The target was the ATP synthase epsilon chain from unclassified Candidatus Omnitrophota.

Target sequence: MSNFDLTVITPEGVIYDEKIDMVIVPGKEGGLGILSHHIPLISALKKGEIRIKKEEKRKKIEIEKGFMKVDKDGVEILIQTTVNSQQ

Starting nanobody, numbered sequentially like the target: QVQLQESGGGLVQAGGSLRLSCAASGSFSTNLYTDWDRQAPGKQRELVATILRDGSTNYADSVKGRFTISRDNAKNTVYLQMNSLKPEDTAVYYCNADIEMRSGNIDEYWGQGTQVTVSS

Modelled complex:
Amino acid sequence: MSNFDLTVITPEGVIYDEKIDMVIVPGKEGGLGILSHHIPLISALKKGEIRIKKEEKRKKIEIEKGFMKVDKDGVEILIQTTVNSQQ
Amino acid sequence: QVQLQESGGGLVQAGGSLRLSCAASGSFSTNLYTDWDRQAPGKQRELVATILRDGSTNYADSVKGRFTISRDNAKNTVYLQMNSLKPEDTAVYYCNADIEMRSGNIDEYWGQGTQVTVSS
Repeated sequence: MSNFDLTVITPEGVIYDEKIDMVIVPGKEGGLGILSHHIPLISALKKGEIRIKKEEKRKKIEIEKGFMKVDKDGVEILIQTTVNSQQ
Repeated sequence: QVQLQESGGGLVQAGGSLRLSCAASGSFSTNLYTDWDRQAPGKQRELVATILRDGSTNYADSVKGRFTISRDNAKNTVYLQMNSLKPEDTAVYYCNADIEMRSGNIDEYWGQGTQVTVSS
């Protein structure tokens, strides 16, 4: 399986930085899935879950809002978390 | 409620072909991706092929050039065309999908599996 880099960033720092197989995000206009070599894309994210697939492993990150940038180097997601945004 | 149902498995001789189907039924907004996974007795489940909503695909190295994943949106059905089958392809094949409901909730669904047996 082809993979790609995913970086997830909060105001407090990087919380995820690995090569993965697929990521599903809650785009403002609906859910979006990203595989390796996806065309360039910028998408605003609404409240929901980032869903990460790496081999047989699954990980979810709850978010309040964010932005995703996809380019040839990988995927970068900037977020405000439901848990980490409480202050 | 969403259900995934696999079909098309069976017994086939090495070098033969089979086409698996994964039909999605129920009320939902969007199928975001469909995976085909397989599990042989005593082995870990492995990802075989993926198709995204936008038509992008990815394949395990062990099946590249032999298997093709495709989709018929009118029937809400994803197919796995398996050519040049080998005894090592013997497994239960499962379809798996993330499905977005009208509420905006996204959940993962699995089918019950279909057996593929490739005789030497």

All structures and binding changes here were predicted by computer, not measured.

The first design changed the binder's threonine 50 to phenylalanine in CDR2, where the threonine rested against the target's Leu35. With this substitution, the binder appeared to bind more tightly in the model, and the design became the incumbent. The ring reached the target's Met1, Asp21 and Met22 as well as Leu35, probably filling a largely greasy space. Nearby, the binder's Asp35 traded the target's Lys53 for Arg58, which also paired with the binder's Asp37.

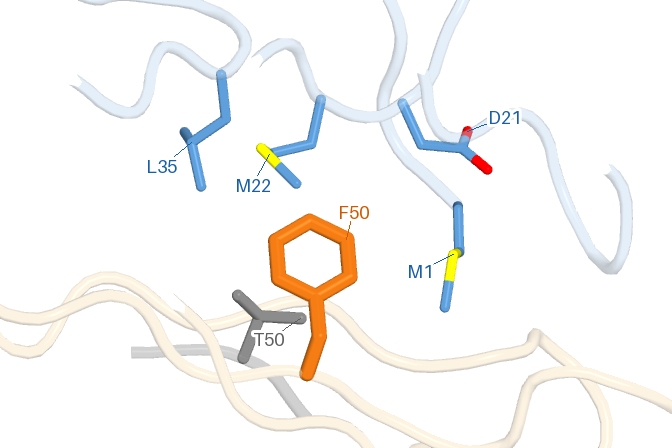
Threonine 50 (gray) to phenylalanine (orange), with the target's Met1, Asp21, Met22 and Leu35 in blue. The close-ups each come from a single predicted structure, whose polar contacts are dashed; the text goes by what most predictions agree on, which may be fewer bonds.

Next came isoleucine 106 to glutamate in CDR3. The isoleucine lay against the target's Arg51 and hydrogen-bonded to it through the backbone. My guess from the prediction was that this greatly weakened binding. The backbone bond survived, but the packing went and no salt bridge replaced it. A nonpolar surface apparently suited that arginine better than an opposite charge did.

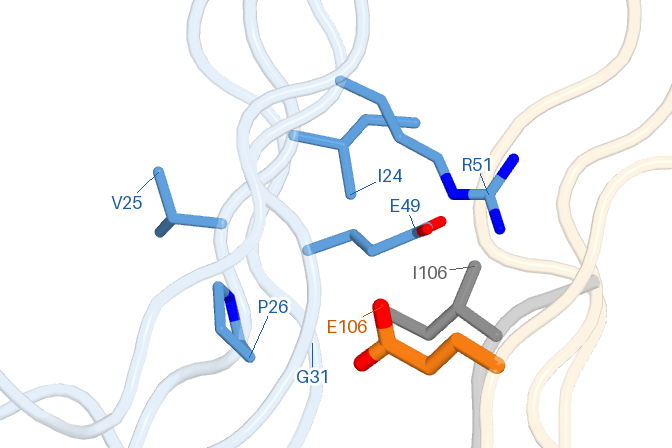
Isoleucine 106 to glutamate, with the target's Ile24, Glu49 and Arg51.

Changing tyrosine 59 to threonine altered a CDR2 residue that only grazed the target's Met1. The predicted outcome was essentially no change in affinity, so the incumbent stayed. Threonine made the same faint contact, suggesting that the ring had contributed little.

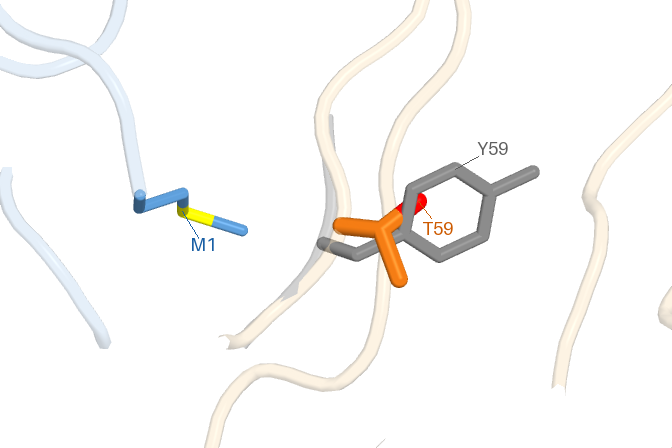
Tyrosine 59 to threonine, beside the target's Met1.

In CDR3, glycine 104 to aspartate added a side chain where the binder just brushed the target's Lys46. With the aspartate, modelled binding was about as tight as before, and the glycine was kept. A salt bridge to Lys46 did form, but an exposed ion pair may barely repay the cost of displacing water.

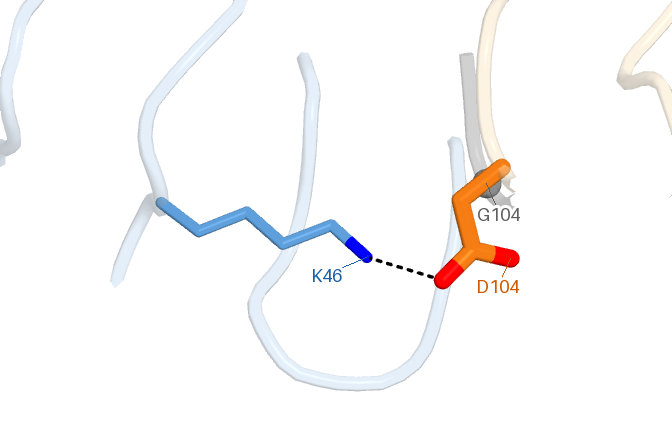
Glycine 104 to aspartate, beside the target's Lys46.

Glutamate 108 to aspartate shortened a CDR3 side chain that formed salt bridges with the target's Arg58 and Lys60. The prediction suggested stronger binding, and this design took over as the incumbent, carrying Phe50 with it. Aspartate kept Lys60 and exchanged Arg58 for Arg51. The shorter arm may have placed its charge better within this basic cluster.

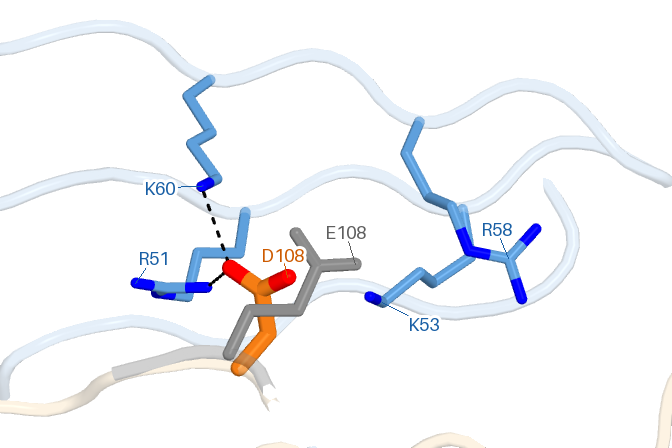
Glutamate 108 to aspartate, among the target's Arg51, Lys53, Arg58 and Lys60.

Aspartate 35 to glutamine removed the CDR1 charge that paired with the target's Arg58. The predicted outcome was a loss of affinity. Glutamine still hydrogen-bonded to Arg58, but the binder's Asp37 lost its own salt bridge to that arginine. A neutral amide seemed a poor stand-in for an acid here.

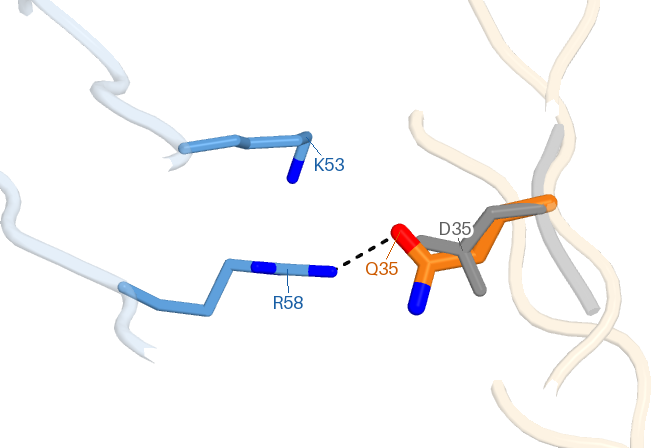
Aspartate 35 to glutamine, near the target's Lys53 and Arg58.

Another design changed the binder's tyrosine 59 to methionine, again at the fringe of the target's Met1. With methionine, the binder was expected to hold on about as tightly, and the incumbent stood. Contact remained marginal, as with threonine, so this position probably had little say in the interface.

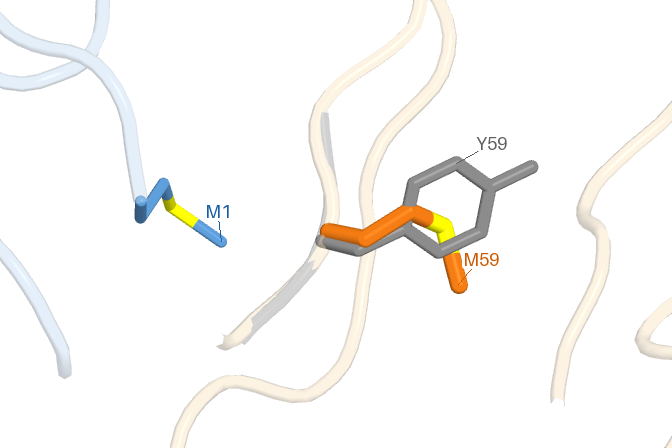
Tyrosine 59 to methionine, beside the target's Met1.

Aspartate 108 to methionine replaced the binder's acid that bridged the target's Arg51 and Lys60. Going by the model, my guess was that binding weakened. Methionine only skimmed Arg51, Lys53 and Arg58, with no salt bridges. Since glutamate and aspartate had both formed ion pairs here, the missing charge was the likely cause.

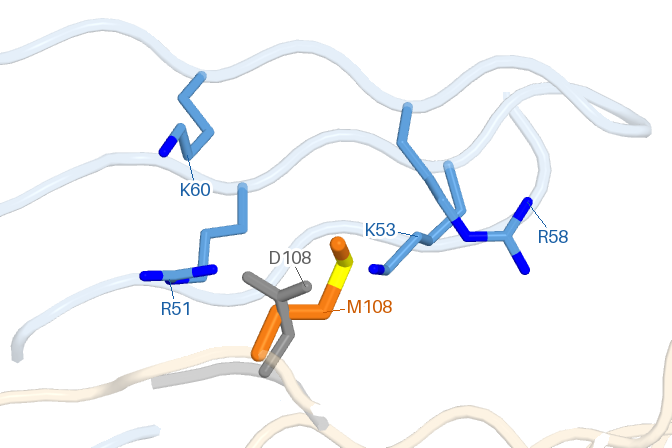
Aspartate 108 to methionine, among the target's Arg51, Lys53, Arg58 and Lys60.

Back in CDR2, leucine 52 to methionine changed a residue nestled against the target's Met22, Gly33 and Leu35. Predicted affinity hardly moved, and leucine stayed. Methionine covered the same residues, although the binder's Phe50 and Ser56 gave up some packing. One flexible, greasy side chain seemed to serve about as well as another.

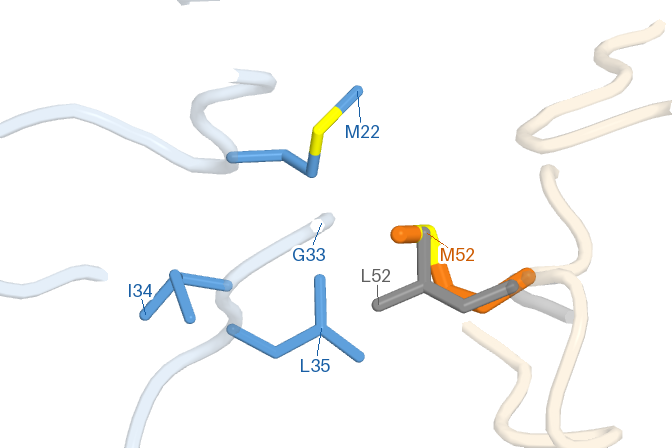
Leucine 52 to methionine, against the target's Met22, Gly33, Ile34 and Leu35.

Tyrosine 33 to tryptophan enlarged a CDR1 ring that sat on the target's Met22, Ile24 and Lys53. With tryptophan, the modelled binder appeared to bind far less tightly. The pose shifted, and the new ring left Ile24 to touch Asp21, Met22, Lys53 and Arg58. The binder's Leu32 came off the target's Gly31, and its Leu47 came off Met1. The larger ring may have been hard to accommodate.

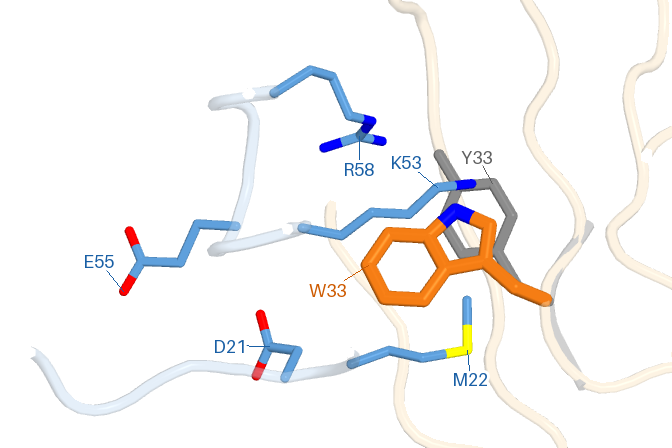
Tyrosine 33 to tryptophan, with the old binder laid onto the new pose, near the target's Asp21, Met22, Lys53, Glu55 and Arg58.

Leucine 52 to phenylalanine put a ring where the binder met the target's Met22, Gly33 and Leu35. My reading of the prediction was that it weakened binding. Phenylalanine lost touch with Leu35, while the binder's Asn58 and Asp61 lost hydrogen bonds to the backbone of the target's Ser2 and Met1, respectively. The ring apparently settled in a way that unseated its neighbors.

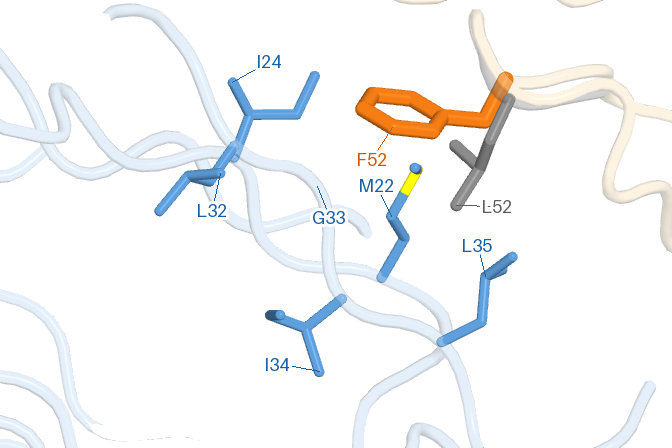
Leucine 52 to phenylalanine, near the target's Met22, Gly33 and Leu35.

Aspartate 107 to tyrosine changed a CDR3 residue with only a glancing contact to the target's Arg51. The computed outcome was roughly unchanged affinity, leaving the incumbent in place. Tyrosine was just as detached from Arg51, so the acid at this position seemed dispensable.

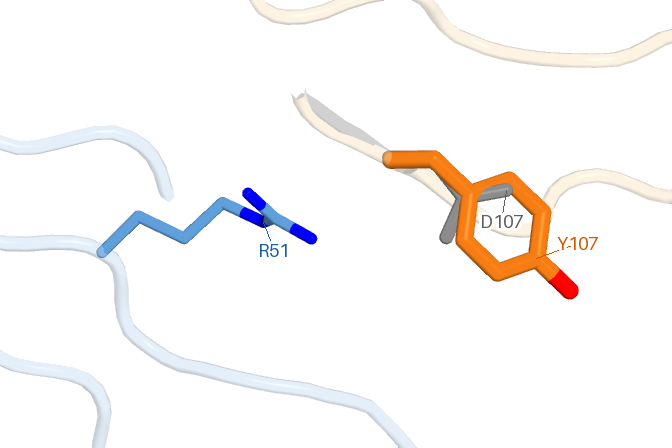
Aspartate 107 to tyrosine, beside the target's Arg51.

Aspartate 107 to glycine then removed that same binder side chain from the edge of the target's Arg51. With glycine, the binder was predicted to bind less tightly. Position 107 still scarcely met the target, but the binder's adjacent Asp108 lost its salt bridges to Arg51 and Lys60. Because tyrosine had been tolerated, extra backbone flexibility was a likelier culprit than lost charge.

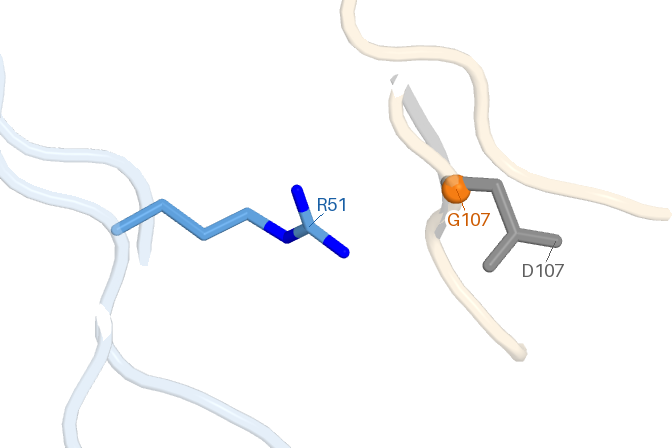
Aspartate 107 to glycine, beside the target's Arg51.

Aspartate 107 to proline placed a rigid residue at this lightly engaged spot by the target's Arg51. The model pointed to much weaker binding. The contacts were essentially unchanged and did not explain the drop. Proline restricts the backbone and lacks an amide hydrogen, so, like glycine, it may have disfavored the shape that presented the binder's Ile106 and Asp108.

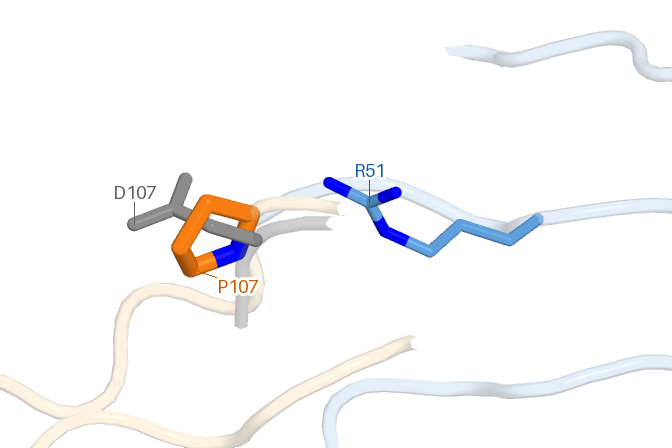
Aspartate 107 to proline, beside the target's Arg51.

Leucine 52 to tyrosine returned to the binder's contact with the target's Met22, Gly33 and Leu35. The predicted outcome was a gain of affinity, making this design the incumbent. Tyrosine kept all that packing and added a hydrogen bond to the backbone of Gly33. Elsewhere, the binder's Gln44 gained a hydrogen bond to the target's Glu56. As phenylalanine had fared worse than leucine, the hydroxyl probably made the difference by anchoring the ring.

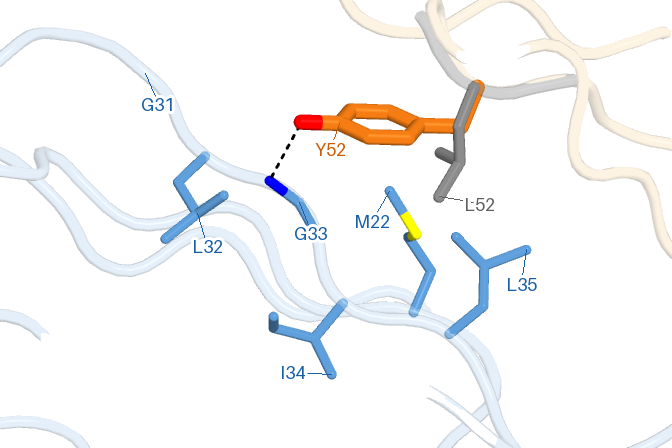
Leucine 52 to tyrosine, near the target's Met22, Gly33 and Leu35.

Tyrosine 33 to tryptophan was tried on this new incumbent, where the tyrosine still lay on the target's Met22, Ile24 and Lys53. With the substitution, predicted binding was again far weaker. This time tryptophan kept the same partners, but the binder's Gln44 and Leu47 lost the target's Glu56 and Glu55, respectively. The local contacts did not account for so large a fall, though the bulkier ring may have disturbed how the binder sat.

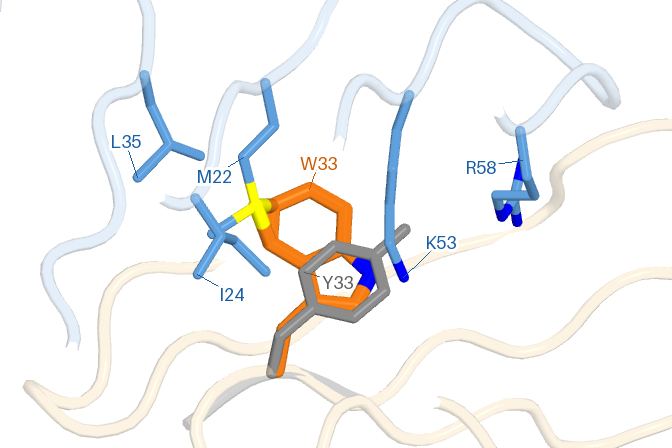
Tyrosine 33 to tryptophan, near the target's Met22, Ile24 and Lys53.

The best design overall combined threonine 50 to phenylalanine, glutamate 108 to aspartate and leucine 52 to tyrosine. It was predicted to bind far better than the starting nanobody, with a confidently modelled interface.

Final sequence: QVQLQESGGGLVQAGGSLRLSCAASGSFSTNLYTDWDRQAPGKQRELVAFIYRDGSTNYADSVKGRFTISRDNAKNTVYLQMNSLKPEDTAVYYCNADIEMRSGNIDDYWGQGTQVTVSS

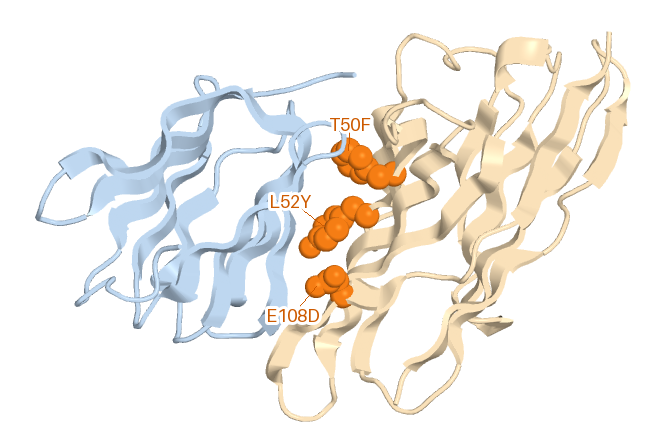
The final complex, with the target in pale blue, the binder in pale orange and the side chains that differ from the start as orange spheres.

The predictions favored a binder that covered the target's greasy patch around Met1, Met22, Ile24 and Leu35 with well-fitted rings: tyrosine at 33, phenylalanine at 50, and tyrosine at 52, where it could also bond to the target's backbone. Against the target's basic cluster of Arg51, Lys53, Arg58 and Lys60, they favored aspartates at binder positions 35 and 108, supported by the untested Asp37 and Asp98, with nonpolar Ile106 lying on Arg51.

They argued against tryptophan at binder position 33, phenylalanine at 52, glutamate at 106, neutral replacements at 35 or 108, and glycine or proline at 107. The substitutions at peripheral positions 59 and 104 offered no predicted gain, even when they added a salt bridge.